We started with a 116-residue nanobody set against a bacterial oxidative damage protection protein. Every structure and every verdict on binding here came from computation, and none from experiment.

Here was the target: MADVTCTRCSTTREGFERPPFPGAIGARVVTEICKDCWGQWLKQQTMLINHYGLNVMDPQARTFLTRNMDAFLFKGGQADDVDTSKQGTITY

And here was the nanobody, numbered sequentially along its chain: QLQLVESGGGLVQAGGSMRLSCAASGTFGNVYYGWHRQAPGKQRELVAKIFDDNTNYDDSVKGRFTISRDNTKNTVYLQMNSLKVEDTAVYYCAAVDLFPLYTDYWGQGTQVTVSS

Modelled complex:
Amino acid sequence: MADVTCTRCSTTREGFERPPFPGAIGARVVTEICKDCWGQWLKQQTMLINHYGLNVMDPQARTFLTRNMDAFLFKGGQADDVDTSKQGTITY
Amino acid sequence: QLQLVESGGGLVQAGGSMRLSCAASGTFGNVYYGWHRQAPGKQRELVAKIFDDNTNYDDSVKGRFTISRDNTKNTVYLQMNSLKVEDTAVYYCAAVDLFPLYTDYWGQGTQVTVSS
Repeated sequence: MADVTCTRCSTTREGFERPPFPGAIGARVVTEICKDCWGQWLKQQTMLINHYGLNVMDPQARTFLTRNMDAFLFKGGQADDVDTSKQGTITY
Repeated sequence: QLQLVESGGGLVQAGGSMRLSCAASGTFGNVYYGWHRQAPGKQRELVAKIFDDNTNYDDSVKGRFTISRDNTKNTVYLQMNSLKVEDTAVYYCAAVDLFPLYTDYWGQGTQVTVSS
């Protein structure tokens, strides 16, 4: 059991024992993000995939999702705006 | 480990219909599924996808193709109606497990040939 004082919600809660994925963002998640805020990102990810009709096998779509994950977890949601008027279209 | 096996392809007359199946075996979560196709001399292209019961289609197949999923059989379908000669391609089922980040799975492909 690993508690973390989550930088997103400012609450000390259960975090991860190991990074949920490799790389620098994964290393930050294990030290800075609680499981609840990670769960909120997963819901946001689902929305992004479905709203923009992303081909998640496309590397550009994965880059878009990774940028949005970073912003959602660490930057107060200020990376790229979600433009609901584009409905199933993404700008890379 | 997820395995994908496509079936249902073959020869069909233009204007006809065909249903492709993609049987998934192995451990499943909330998995992104897609049907892709590759015509001779062309790049592989996404035709339809389903994730969390939400679907999207390439413009060239909207209104003619329907992707669906039967969770009790772990099977994804592509119903293809009003087939055109330009729909001739090898059709591949694909899946992405979104955890830990992304893991891709591909079927072996099934040939669809639409004759005029």

All three binding loops reached the target. Y32 in CDR1 lay against target I49 and V56, CDR2 met the helix carrying T46 and N50, and CDR3 stretched from target F21 to R62, where binder D104 formed a salt bridge. Binder H36, A94, V96, D104 and W106 surrounded target M57. Each variant was made from the best design so far, which we'll call the baseline.

## Variant 1: Y105F

Y105, at the end of CDR3, only grazed target M57. Removing its hydroxyl left predicted affinity essentially unchanged, and the baseline stayed. Phenylalanine made the same faint contact, so the hydroxyl probably contributed little.

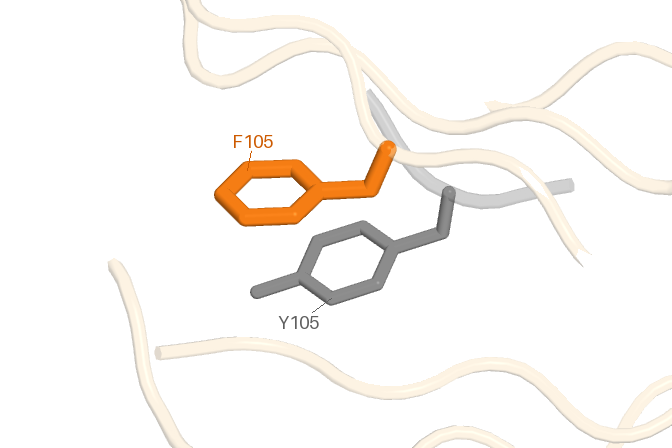
Y105F, with the old side chain gray and the new one orange; target residues, otherwise blue, are too distant to appear. In every panel, a dashed line is a polar contact in that particular model; some don't hold up in repeat predictions, and the text doesn't count them.

## Variant 2: F51L

In CDR2, F51 rested on target T46 and I49, with its backbone hydrogen-bonded to N50. Leucine came out ahead in the prediction and joined the baseline. It kept those contacts and also leaned on N50, although binder D52 eased off T46. A smaller, more flexible hydrophobic group may have fitted this helix better.

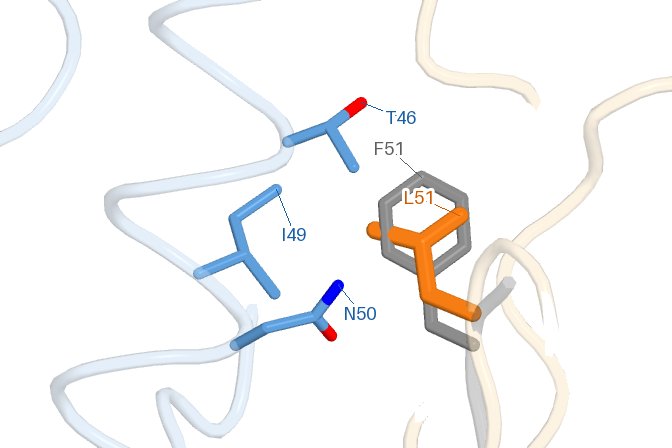
F51L beside target T46, I49 and N50.

## Variant 3: Y32R, L51I, N54H, Y102G

These mutations spanned all three loops. Y32 had touched target I49, L54 and V56, L51 and N54 had met the helix around N50, and Y102 had reached F21, Q45, R62 and L65. Predicted affinity fell sharply, and the variant was dropped. It could not be placed reliably on the target. Losing two aromatic side chains was a plausible cause, but no single mutation could be blamed.

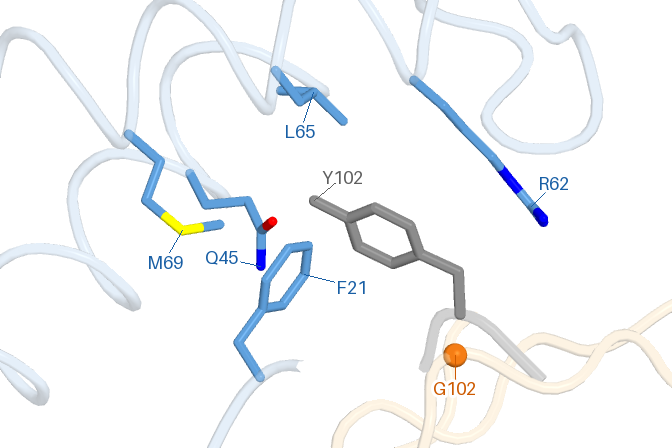
Y102G, laid onto the earlier design's pose, with target F21, Q45, R62, L65 and M69.

## Variant 4: L101I

L101 in CDR3 touched target P22. With isoleucine, the modelled interaction was about as strong, so leucine stayed. The new residue found no lasting partner, while binder Y32 and Y57 gained hydrogen bonds to the backbones of target V56 and I90. Perhaps the changes balanced.

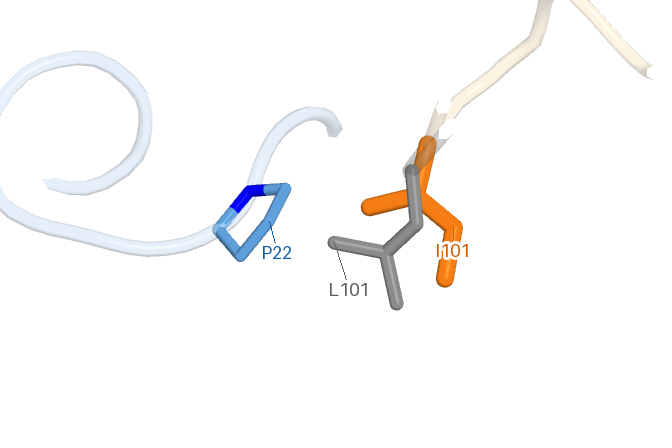
L101I near target P22.

## Variant 5: Y102D

Y102 lay across target F21, Q45, R62 and L65, hydrogen-bonding to Q45 and R62. Aspartate came out roughly level in the prediction and was not adopted. Only its backbone bond to R62 remained, though binder N56 gained a bond to the backbone of target G88. The ring appeared dispensable in this version of the loop.

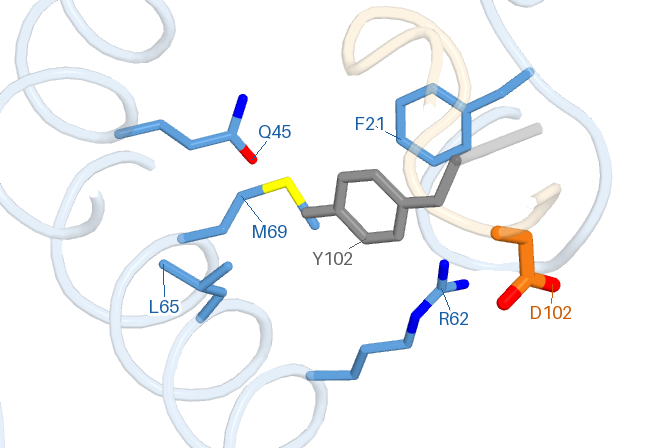
Y102D among target F21, Q45, R62, L65 and M69.

## Variant 6: Y32N

Back in CDR1, Y32 covered target I49 and V56 and hydrogen-bonded to the L54 backbone. Asparagine made a poorer predicted binder, and tyrosine stayed. No dependable placement emerged. A short polar side chain presumably could not cover that hydrophobic patch.

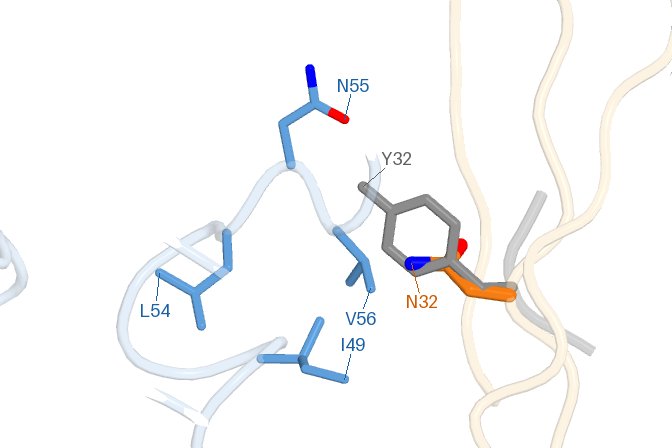
Y32N with target I49, L54, N55 and V56.

## Variant 7: N54G, N56T, F99I, P100N

Both CDR2 asparagines contacted target N50, and N56 also met G53. In CDR3, F99 sat on target P20 and W38, while P100 skimmed the P20 loop. The modelled interaction got stronger, and all four mutations were carried forward. T56 kept the contact with target G53, I99 moved to L42, and G54 and N100 made only light contact. Binder Y32 also gained a bond to the V56 backbone. The loops may have settled better, but the credit belonged to the set.

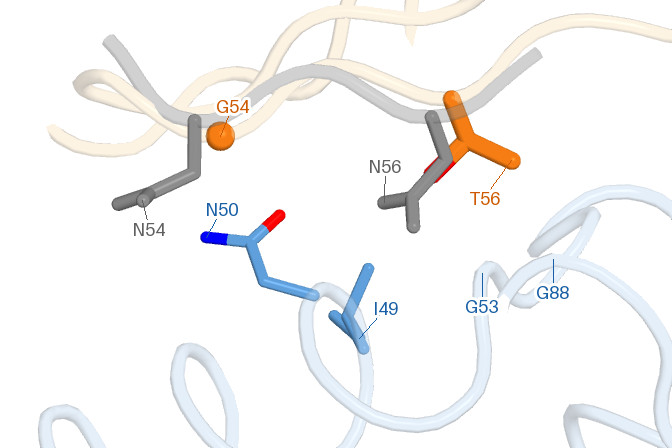
N56T and N54G near target I49, N50, G53 and G88.

## Variant 8: G29D, N100D, L101I

G29 in CDR1 had no regular partner, N100 brushed target P20 and F21, and L101 now touched F21 and M69. Predicted affinity rose, giving us a new baseline. D29 stayed clear of the target, D100 met F21, and I101 settled against V56, R62 and L65, its backbone bonded to R62. Binder Y102 traded its earlier hydrogen bonds for one to target T66. Since L101I alone had been neutral, any benefit from it probably depended on its neighbours.

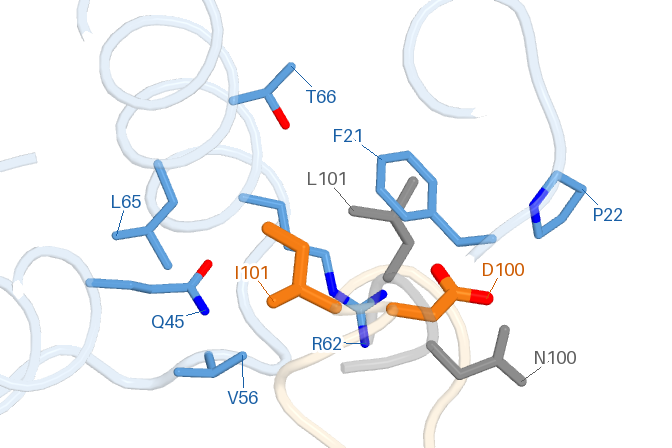
L101I and N100D with target F21, V56, R62, L65 and T66.

## Variant 9: Y32L, I101L, Y102D

Y32 was bonded to the backbones of target L54 and V56, I101 occupied its new site, and Y102 contacted R62 and T66. This variant came out far behind in the prediction and was discarded. L32 kept hydrophobic contacts but lost the bonds, L101 missed target V56, and D102 scarcely reached R62. Y102D, once harmless, may have mattered more in the rearranged loop, though it was not isolated here.

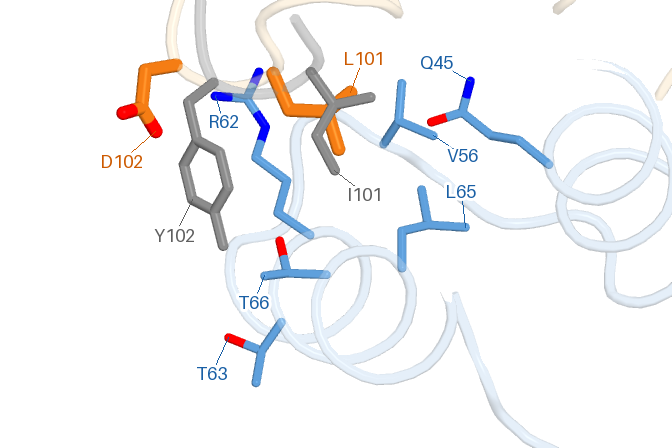
I101L and Y102D beside target V56, R62, L65 and T66.

## Variant 10: K49Q

K49, at the start of CDR2, hydrogen-bonded to target N50. Glutamine gave a better predicted binder and entered the baseline. It bonded to the backbone of target L54, taking over from binder Y32. A neutral amide, able to donate and accept hydrogen bonds, probably suited this spot better than a charged amine.

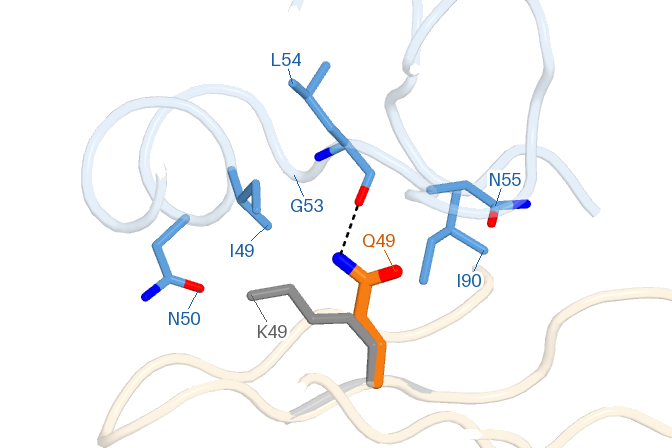
K49Q with target N50, G53, L54 and N55.

## Variant 11: Q49K, I99A, Y102G

Q49 held that backbone bond, I99 now lay against target P20 and W38, and Y102 met R62 and T66. The modelled interaction got weaker, so the baseline stood. Lysine returned to target N50, and alanine and glycine made only glancing contacts. Undoing K49Q likely contributed, and trimming CDR3 may have too.

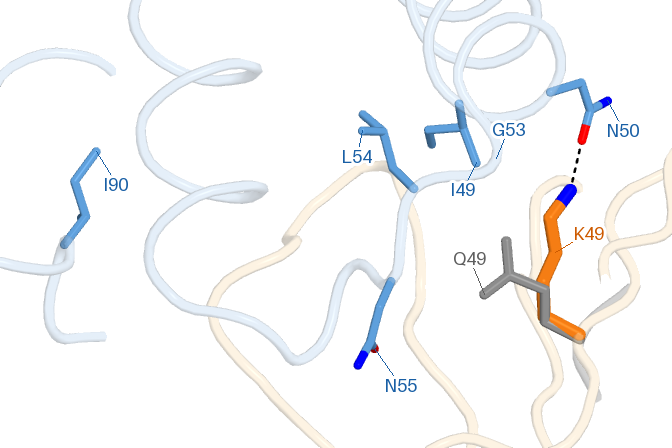
Q49K near target N50, G53 and L54.

## Variant 12: Q49N, T56W, V96Y, I101N

Q49 and T56 contacted target L54 and G53, V96 touched V56 and M57, and I101 met V56, R62 and L65. The result was a much poorer predicted binder and was set aside. The nanobody shifted. N49 and W56 kept their partners, but Y96 exchanged target M57 for R62, and N101 disengaged. Crowding at position 96 and polarity at 101 were both plausible causes.

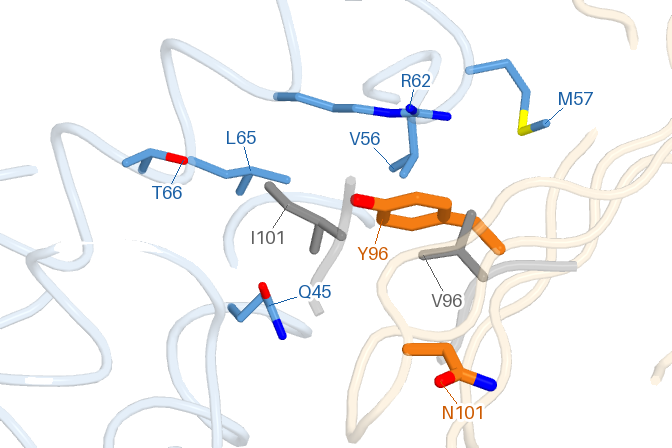
V96Y and I101N with target V56, M57, R62 and L65.

## Variant 13: I99L

I99 rested against target P20 and W38. With its isomer leucine, predicted affinity fell, and isoleucine stayed. L99 kept W38 but swapped P20 for L42, while binder L98, D100 and I101 each lost a contact. Moving one branch point apparently unsettled the surrounding loop.

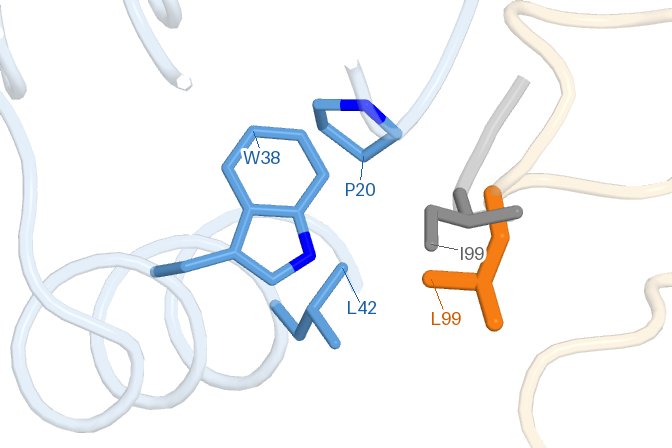
I99L beside target P20, W38 and L42.

## Variant 14: Y32F, I99A, I101L, Y102D

Y32 bonded to the backbone of target V56, while the three CDR3 residues covered P20, W38, V56, R62, L65 and T66. The modelled interaction got much weaker, and nothing was kept. F32 stayed on its patch without the bond, A99 and D102 hardly engaged, and L101 missed target V56. Several losses probably added up.

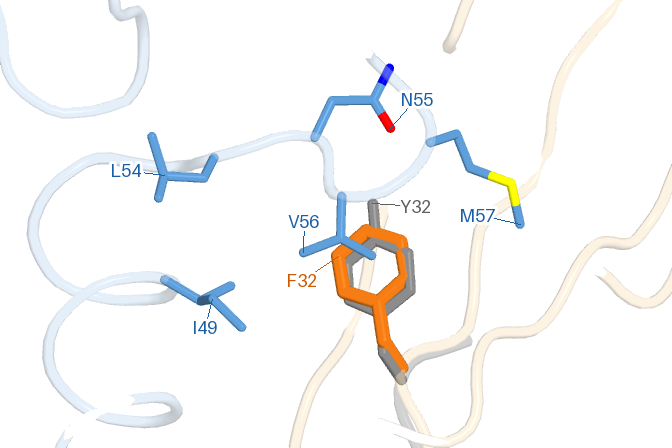
Y32F with target I49, L54, N55, V56 and M57.

## Variant 15: D104E

D104 in CDR3 touched target M57 and paired with R62. Glutamate made no appreciable difference to predicted affinity, so aspartate remained. The longer side chain kept the salt bridge and lay against both residues, while binder A94 lost M57. Either length of acid seemed to serve.

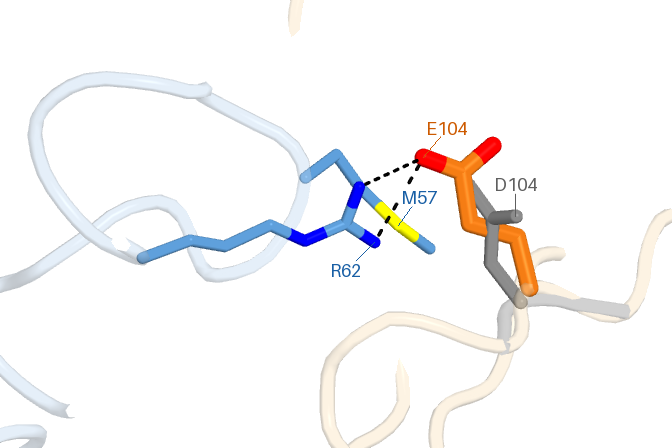
D104E beside target M57 and R62.

## Variant 16: Q49K, T56Q, I101L, Y102D

The CDR2 pair contacted target L54 and G53, and the CDR3 pair covered V56, R62, L65 and T66. Predicted affinity fell steeply, leaving the baseline in place. K49 switched to target N50, Q56 kept G53, L101 lost V56, and D102 lost T66. The pairing of I101L with Y102D again looked costly, though it always came with other mutations.

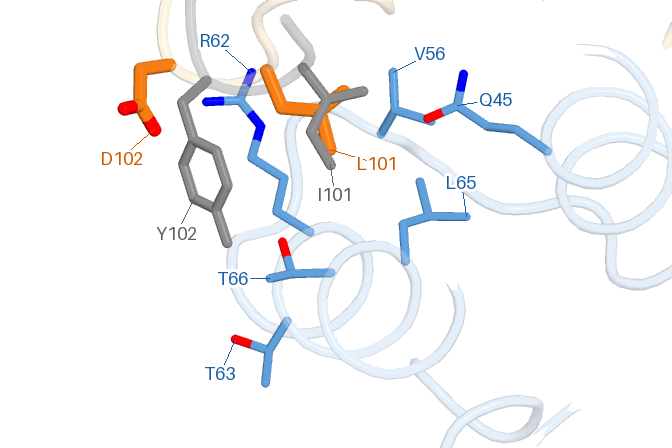
I101L and Y102D near target V56, R62, L65 and T66.

## Variant 17: L51Y, I99L, D100F, I101T

L51 sat on target T46 and I49, I99 on P20 and W38, D100 on F21, and I101 on V56, R62 and L65. In the prediction this variant finished well behind, and it was dropped. Y51 preserved leucine's contacts, but L99 moved to target L42, F100 moved to P20, and T101 merely brushed P22. That suggested trouble in CDR3.

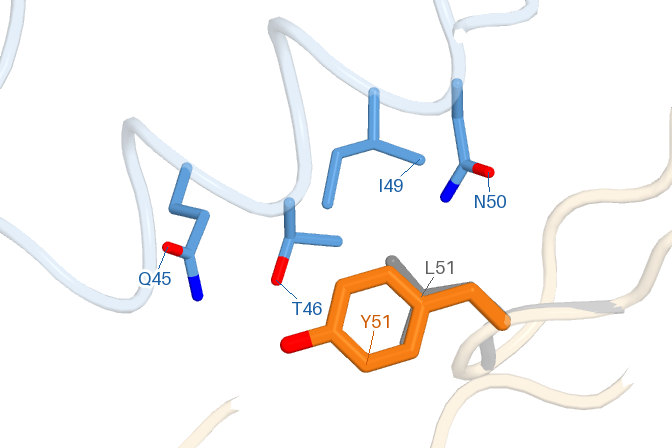
L51Y with target Q45, T46, I49 and N50.

## Variant 18: D52E, Y57L, Y102V

In CDR2, D52 grazed target T46 and Y57 had no consistent partner, while Y102 in CDR3 held R62 and T66. This was a far poorer predicted binder and was not kept. E52 gained firmer contact with target T46, but V102 lost T66 and nearly left R62. Losing Y102 was a likely factor, although Y57 might have supported the nanobody's own structure.

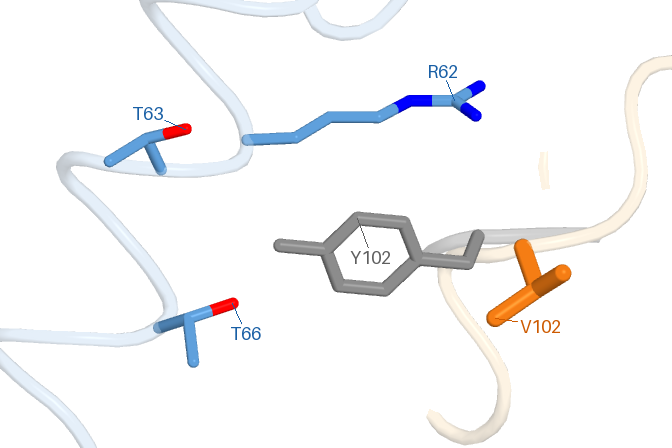
Y102V beside target R62, T63 and T66.

## What the predictions favored

The best design was variant 10, carrying G29D, K49Q, F51L, N54G, N56T, F99I, P100D and L101I. It came out far ahead of the start in the prediction, with moderate confidence in its interface.

Its sequence was: QLQLVESGGGLVQAGGSMRLSCAASGTFDNVYYGWHRQAPGKQRELVAQILDDGTTYDDSVKGRFTISRDNTKNTVYLQMNSLKVEDTAVYYCAAVDLIDIYTDYWGQGTQVTVSS

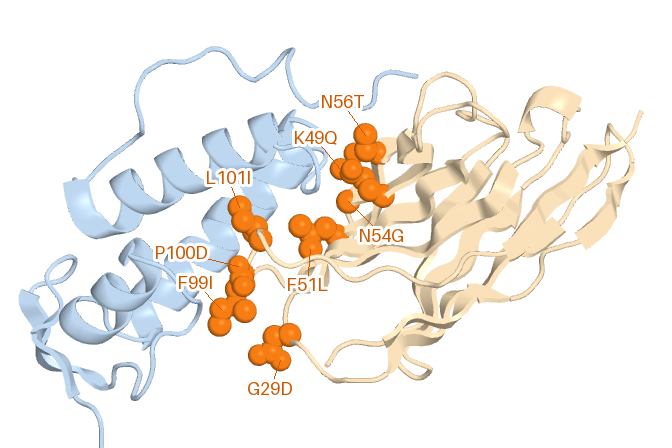
The final complex, with the target pale blue, the binder pale orange and the mutated side chains as orange spheres.

So what did this target want? At the centre, the predictions favored tyrosine at binder position 32, covering target I49 and V56 and bonding to the backbone. Binder H36, A94, V96 and W106 enclosed target M57, with an acid at 104 facing R62. In CDR2, single mutations supported neutral glutamine at 49 and aliphatic leucine at 51.

In the final CDR3, the predictions favored isoleucine at 99 against target P20 and W38, isoleucine at 101 against V56, R62 and L65, and tyrosine at 102 reaching T66, though the last two rested on combined mutations.

The clearest things to avoid were asparagine at 32, lysine at 49 and leucine at 99. Less directly, the predictions argued against bulk at 96, polar residues at 101 and small residues at 102. Side-chain shape seemed to matter alongside hydrophobicity, and a mutation that was neutral in one version of the loop could not be assumed neutral in the next.